Side-chain swaps in a nanobody against a Bradyrhizobium DUF1330 protein

The starting design was a 126-residue nanobody modelled against a DUF1330 domain-containing protein from Bradyrhizobium. All structures and outcomes here were computed rather than measured, and remain unverified predictions.

Target sequence, possibly one domain of the protein: MKTRYSVTLAMLAGFGLGAIAVQGLNAQATPPVYQVVEIEPSDMETYLKDYVPKAQAAIKSAGGKFLAAGGKTTTIEGEPPKPRIVIQQWDSVEKIKAYRDSAAFKELLPLRNKLAKFRSFAVEGLPQ

Starting nanobody, numbered sequentially rather than by an antibody scheme: QVQLVESGGGLVQAGDSLRLSCAASGRTENVLWTGWFRQALGKEREFVAVIFVDIGSTYYTDSVKGRFTISRDNAKNTVYLQMNSLKPEDTAVYYCARLYESSSSSSSSGSEKYYWGQGTQVTVSS

Folding the sequences together gives this model.
Amino acid sequence: MKTRYSVTLAMLAGFGLGAIAVQGLNAQATPPVYQVVEIEPSDMETYLKDYVPKAQAAIKSAGGKFLAAGGKTTTIEGEPPKPRIVIQQWDSVEKIKAYRDSAAFKELLPLRNKLAKFRSFAVEGLPQ
Amino acid sequence: QVQLVESGGGLVQAGDSLRLSCAASGRTENVLWTGWFRQALGKEREFVAVIFVDIGSTYYTDSVKGRFTISRDNAKNTVYLQMNSLKPEDTAVYYCARLYESSSSSSSSGSEKYYWGQGTQVTVSS
Repeated sequence: MKTRYSVTLAMLAGFGLGAIAVQGLNAQATPPVYQVVEIEPSDMETYLKDYVPKAQAAIKSAGGKFLAAGGKTTTIEGEPPKPRIVIQQWDSVEKIKAYRDSAAFKELLPLRNKLAKFRSFAVEGLPQ
Repeated sequence: QVQLVESGGGLVQAGDSLRLSCAASGRTENVLWTGWFRQALGKEREFVAVIFVDIGSTYYTDSVKGRFTISRDNAKNTVYLQMNSLKPEDTAVYYCARLYESSSSSSSSGSEKYYWGQGTQVTVSS
């Protein structure tokens, strides 16, 4: 019952409840985490056929959302990006690590290592 | 059951443009990607371009970036490769390939269906 009788807390909780309510609203809007993945496939045909469908399915099932997946890159400054750039949104770094520890990822790891070189890192997003 | 038919190849001069088409018949659902590969005489088949269905992301091999564009017409179940500024090095048989997701929803490792077209010759003379 989120009704009315919050009023009874107004005094002591003027700042406290206000702060708690603001923190509660901010806590419900937890910042996302973005994983940037740089990929250099060595055998693109096999990579596309055998790895990508399984990896995309596993990542989506684990809670990853693809924001960019191998789109055209344009170098603005510095060294060009690696051939394939993937950007994923996750709820937390812990979710990324849980995926990396999963049976699904471990099953894919031999194929992943055979078919491409990977470099990845996570960046905490701004509060939403 | 799925058939892929390439068309639009031919003999052209360096600097010309061609548009290849890959028309698919049969299954239209659960397409994961459609792509173009090419094989020059005496060479191994190499990747050219791919388009993924879900968000339309694309990849190109380095030698064609900026000159080739892959696109999809869902209504015609057709994928195109627009090839601009053609070079003699682009001479090859061009193949369309498509990957479908497995129809078995009970297994994440279900068999994917992978199909090739018969190819269309592109010859670029200097």

The nanobody sat against a helical stretch of the target. Its Trp33, Phe47, Val50 and Phe52 gathered around target Leu48, with Trp33 also hydrogen-bonding to that residue's backbone. Binder Leu32 and Leu99 lay on target Pro53. Two salt bridges flanked this patch, from binder Arg45 to target Glu45 and from binder Asp54 to target Lys60. Binder Ser57 and Tyr59 reached the neighbouring strands and loop.

Trial 1. Grafting p.Glu112Lys onto the starting design left its predicted grip about the same. Neither glutamate nor lysine made steady contact with the target from this CDR3 position, which probably explains why reversing the charge mattered so little. The swap was not kept.

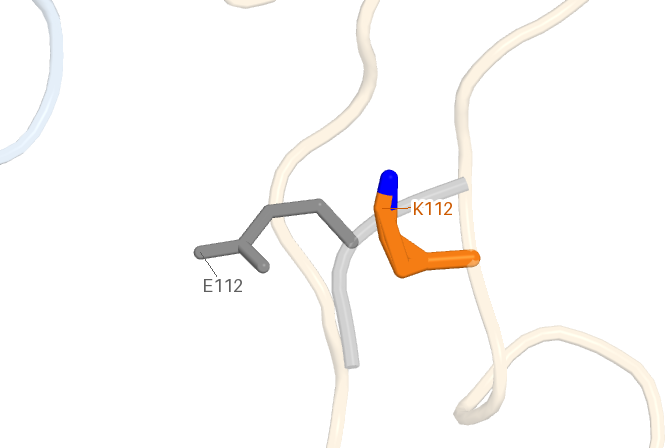
The p.Glu112Lys swap, with the old binder laid onto the new pose, the old side chain gray, the new one orange and no target residue (blue in close-ups) near enough to draw. Dashes in these pictures mark polar contacts in a single prediction; the text follows the consensus of the predictions, so the two can differ.

Trial 2. The prediction for p.Leu32Pro placed it below the best design so far. In CDR1, leucine had rested against target Pro53, whereas the proline variant could not be placed reliably. Proline has less reach and constrains the backbone, and either could have disturbed that contact. Leucine stayed.

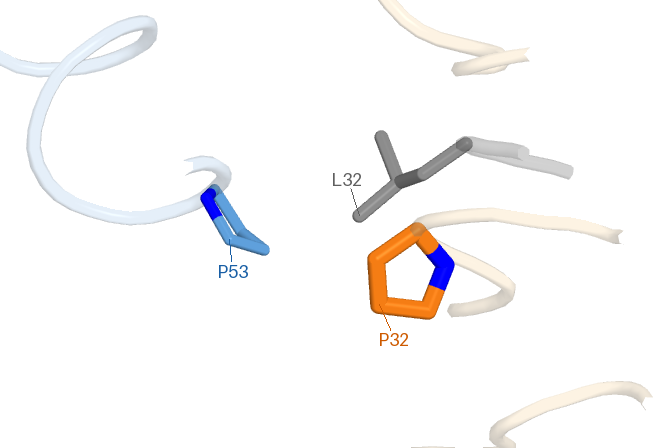
The p.Leu32Pro swap beside target Pro53.

Trial 3. The swap p.Thr58Val was predicted to be neutral for binding. Threonine in CDR2 only grazed the target's loop residues Gly70 and Gly71, and the similarly sized valine brushed these and Ala69. Such glancing contact apparently made little use of the hydroxyl. Threonine was retained.

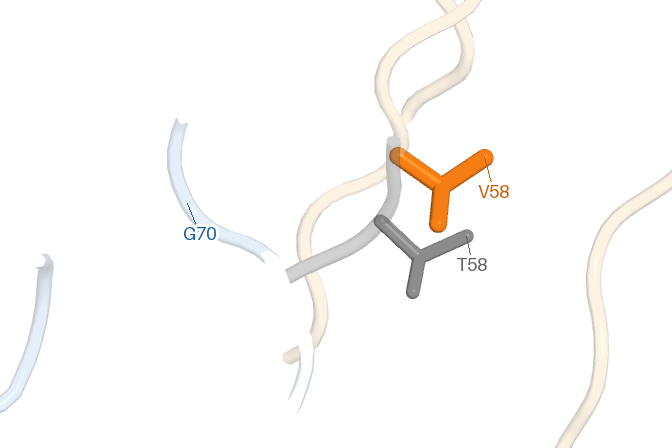
The p.Thr58Val swap near target Gly70.

Trial 4. Relative to the best design so far, p.Val50Ile seemed to disfavor complex formation in the model. Valine in CDR2 had pressed against target Leu48, but isoleucine gave no dependable pose. One extra carbon may have crowded the surrounding aromatic side chains, and the swap was dropped.

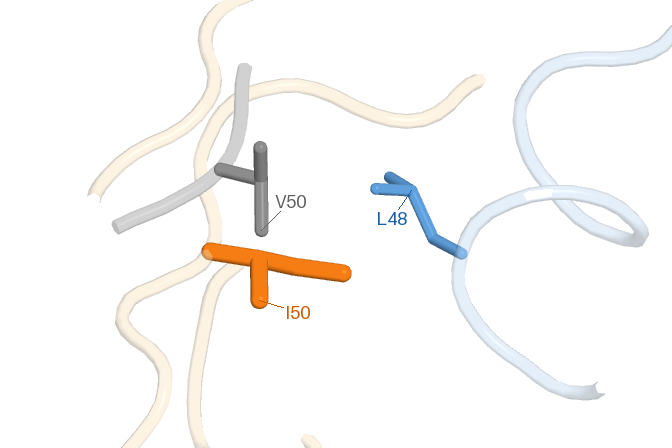
The p.Val50Ile swap beside target Leu48.

Trial 5. Introducing p.Tyr59Phe improved the predicted grip. Tyrosine in CDR2 had lain against target Gly70 and Arg84, and phenylalanine kept both while adding Met44 and Pro83. Losing the hydroxyl plausibly let the ring settle among these nonpolar neighbours without burying a polar group. This became the best design so far.

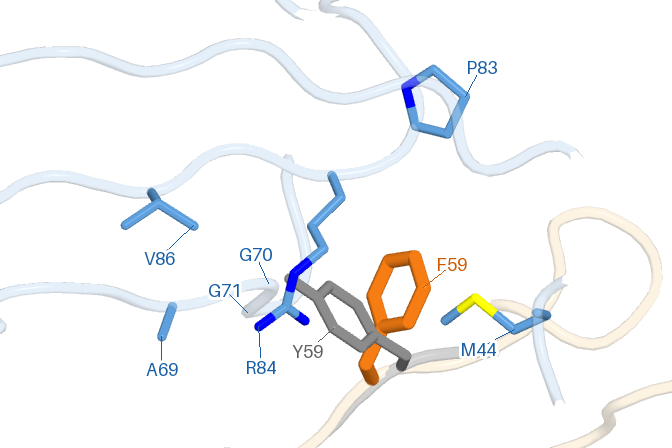
The p.Tyr59Phe swap among target Met44, Gly70, Pro83 and Arg84.

Trial 6. The model placed p.Asp54Asn below the best design so far. Aspartate in CDR2 had formed a salt bridge with target Lys60, and with asparagine the binding position became uncertain. The two side chains are nearly the same size, so the lost negative charge was the likeliest cause. Aspartate remained.

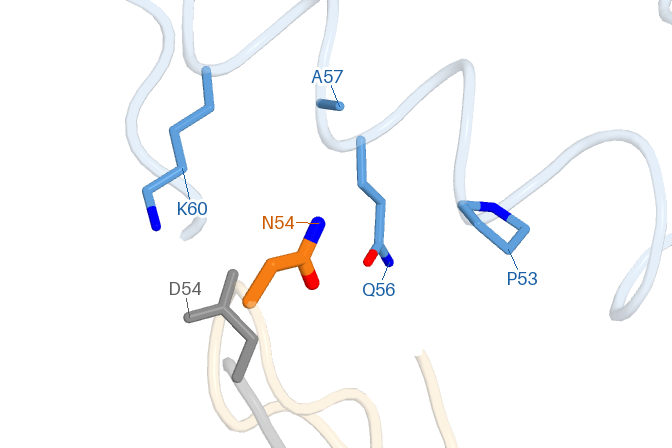
The p.Asp54Asn swap with target Pro53, Gln56, Ala57 and Lys60.

Trial 7. The swap p.Leu32Phe was predicted to benefit binding. Where leucine had met only target Pro53, phenylalanine also covered Val52. The broader ring probably buried more of this nonpolar helical surface, outweighing the loss of packing between binder Ile55 and target Phe66 and between binder Ser57 and target Ala69. It was carried forward alongside Phe59.

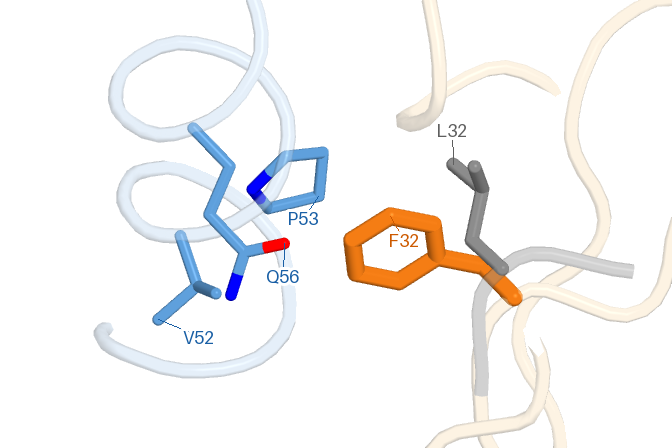
The p.Leu32Phe swap with target Val52, Pro53 and Gln56.

Trial 8. Relative to the best design so far, p.Glu112Tyr/p.Tyr114Leu seemed to favor the modelled complex. In CDR3, Tyr112 reached target Pro53, where glutamate had found no lasting partner. Leu114 preserved the old tyrosine's packing against target Lys49 but gave up its hydrogen bond to Glu45. New ring contact may have offset that loss, but neither swap was tested alone, so the credit belonged to the pair. Both were kept.

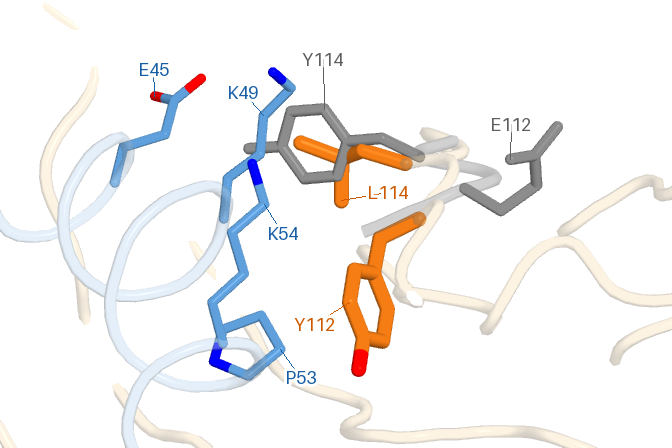
The p.Glu112Tyr/p.Tyr114Leu swaps with target Glu45, Lys49, Pro53 and Lys54.

Trial 9. Grafting p.Leu99Val onto the best design so far greatly loosened its predicted grip. Leucine in CDR3 had spanned target Lys49 and Pro53, while valine held no steady contact, presumably because it was too short. Binder Tyr112 gained packing against target Lys54, but this did not compensate. The swap was discarded.

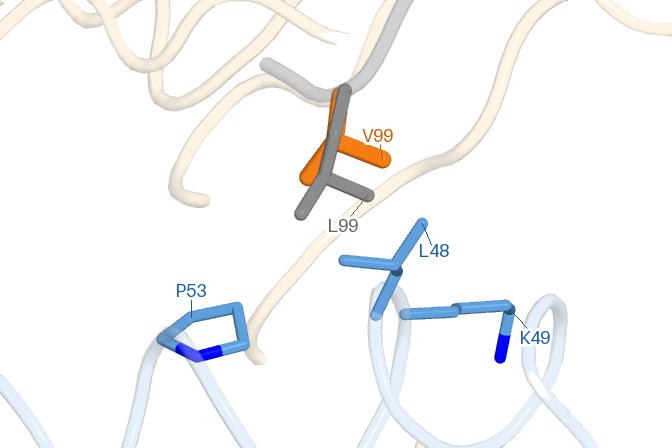
The p.Leu99Val swap with target Leu48, Lys49 and Pro53.

Trial 10. The prediction put p.Trp33Tyr below the best design so far. Both rings lay against target Leu48 from CDR1, but only tryptophan hydrogen-bonded to its backbone. Tyrosine's hydroxyl apparently could not stand in for the indole NH, which is held in a different place. Tryptophan stayed.

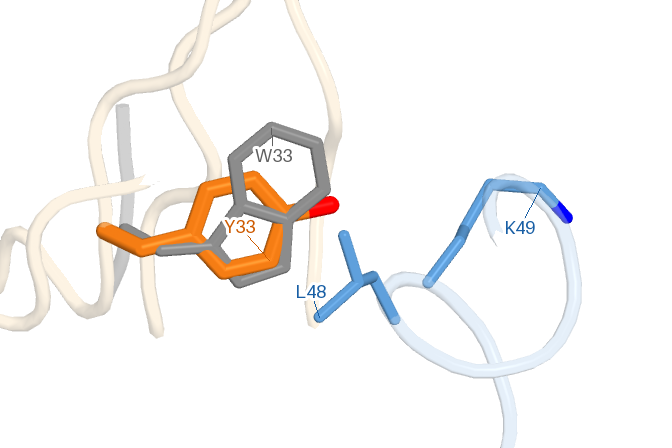
The p.Trp33Tyr swap beside target Leu48 and Lys49.

Trial 11. The swap p.Asp54Ser was predicted to be strongly detrimental to binding. The salt bridge to target Lys60 dwindled to a faint touch. Serine is uncharged, like asparagine, and also shorter, which may explain the larger setback. Aspartate was again retained.

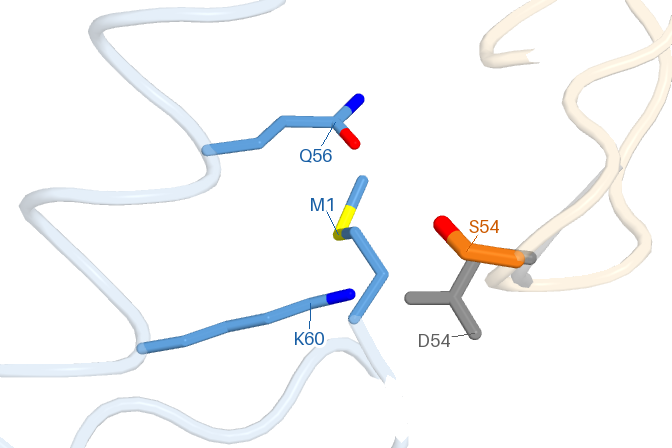
The p.Asp54Ser swap with target Gln56 and Lys60.

Trial 12. Relative to the best design so far, p.Val50Phe seemed to disfavor complex formation sharply in the model. Valine's contact with target Leu48 gave way to a complex with no trustworthy arrangement. A full ring probably overfilled a space that even isoleucine had suited poorly. It was not kept.

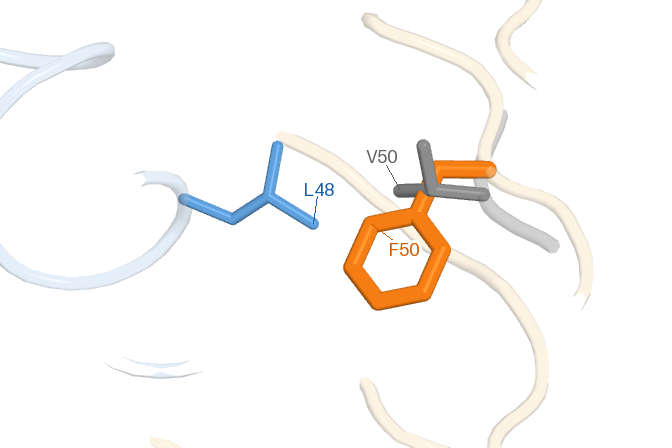
The p.Val50Phe swap beside target Leu48.

Trial 13. Introducing p.Val50Leu loosened the predicted grip. Leucine still met target Leu48, but its neighbours shifted: binder Phe52 gained target Arg84, while binder Phe59 gained Leu48 and lost Pro83. This suggested that the extra bulk fitted only through a less favorable rearrangement. Valine remained.

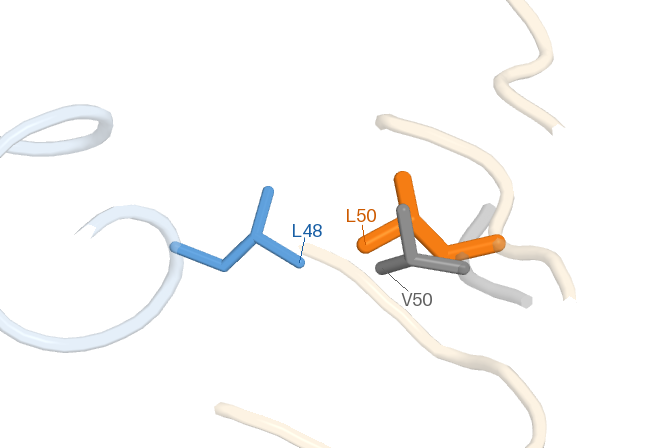
The p.Val50Leu swap beside target Leu48.

Trial 14. The model placed p.Ile55Glu below the best design so far. Isoleucine in CDR2 had skimmed target Gln56 and Ala69, and glutamate merely skimmed Phe66, forming no salt bridge with Lys60. These faint contacts did not explain the decline. Isoleucine stayed.

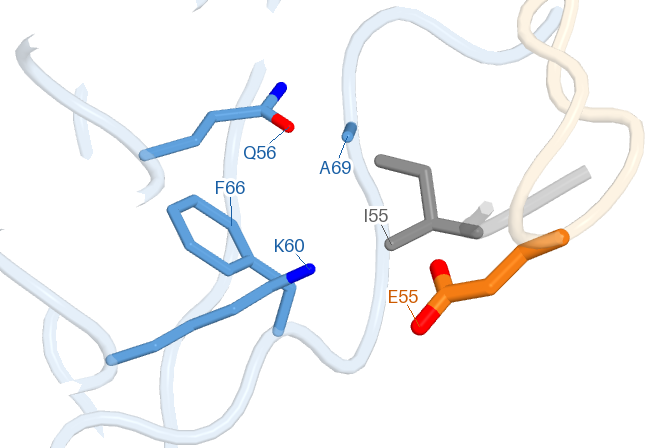
The p.Ile55Glu swap with target Gln56, Lys60, Phe66 and Ala69.

Trial 15. The pair p.Asp54Phe/p.Ser57Asn was predicted to be highly detrimental to binding. Beforehand, Asp54 had paired with target Lys60, and Ser57 in CDR2 had nestled against target Ala69 and hydrogen-bonded to its backbone. Afterwards no convincing pose emerged. Losing the charge fitted the earlier results at position 54, but the blame could not be divided between the swaps. Neither was kept.

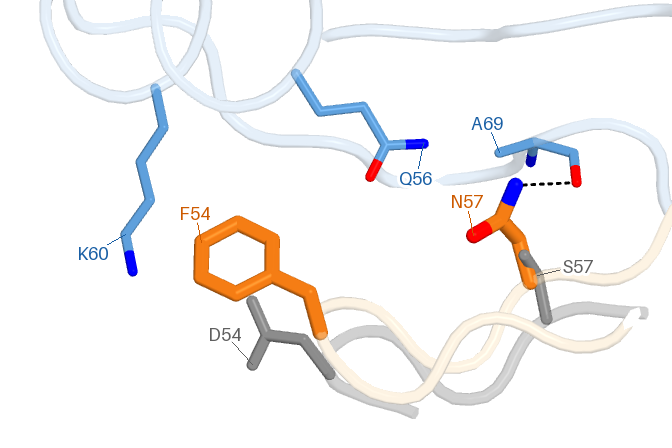
The p.Asp54Phe/p.Ser57Asn swaps with target Gln56, Lys60 and Ala69.

Trial 16. Relative to the best design so far, p.Ser57Arg seemed to disfavor the modelled complex heavily. Serine had sat close enough to hydrogen-bond to the backbone of target Ala69, whereas the arginine variant's placement was unresolved. A long, charged side chain probably could not fit so near the strand. Serine was retained.

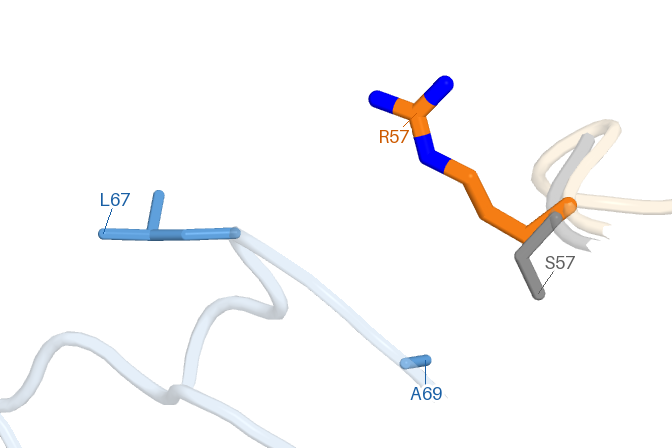
The p.Ser57Arg variant laid onto the earlier design's pose, with target Leu67 and Ala69.

The best design overall came from trial 8 and carried p.Leu32Phe/p.Tyr59Phe/p.Glu112Tyr/p.Tyr114Leu. It was predicted to bind far better than the start, with moderate confidence in its interface. In that model, binder Phe32 also reached target Gln56, and binder Lys65 hydrogen-bonded to the backbone of target Pro83.

Final nanobody: QVQLVESGGGLVQAGDSLRLSCAASGRTENVFWTGWFRQALGKEREFVAVIFVDIGSTFYTDSVKGRFTISRDNAKNTVYLQMNSLKPEDTAVYYCARLYESSSSSSSSGSYKLYWGQGTQVTVSS

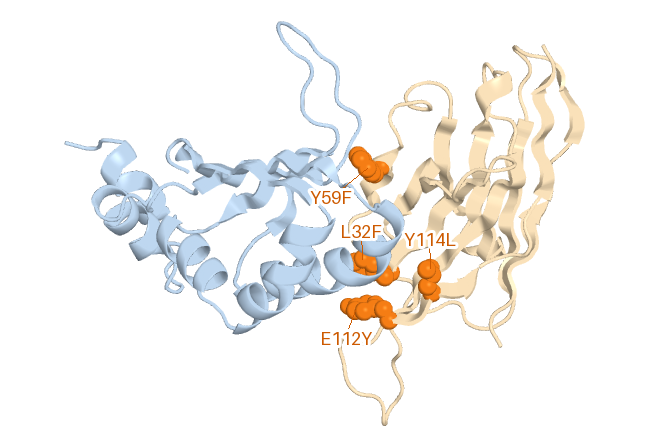
The whole final complex, with the target pale blue, the binder pale orange and side chains that differ from the start as orange spheres.

For this target, the predictions favored closely fitted nonpolar cover over Leu48, Val52 and Pro53. On the binder, that meant phenylalanine at 32, tryptophan with its backbone hydrogen bond at 33, a compact valine at 50 and the reach of leucine at 99. Tyr112 and Leu114 were favored as a pair, against target Pro53 and Lys49. Beside target Met44 and Pro83, position 59 did better with a ring lacking a hydroxyl.

The favored polar anchors were a negative charge at binder position 54, facing target Lys60, and a small hydrogen-bonding side chain at 57, against target Ala69. Binder Phe37, Arg45 and Trp116 around target Glu45, and binder Phe47 and Phe52 on target Leu48, also formed part of the interface but were never varied. The predictions argued against proline at 32, tyrosine at 33, extra bulk at 50, an uncharged residue at 54, glutamate at 55, arginine at 57 and a shorter side chain at 99.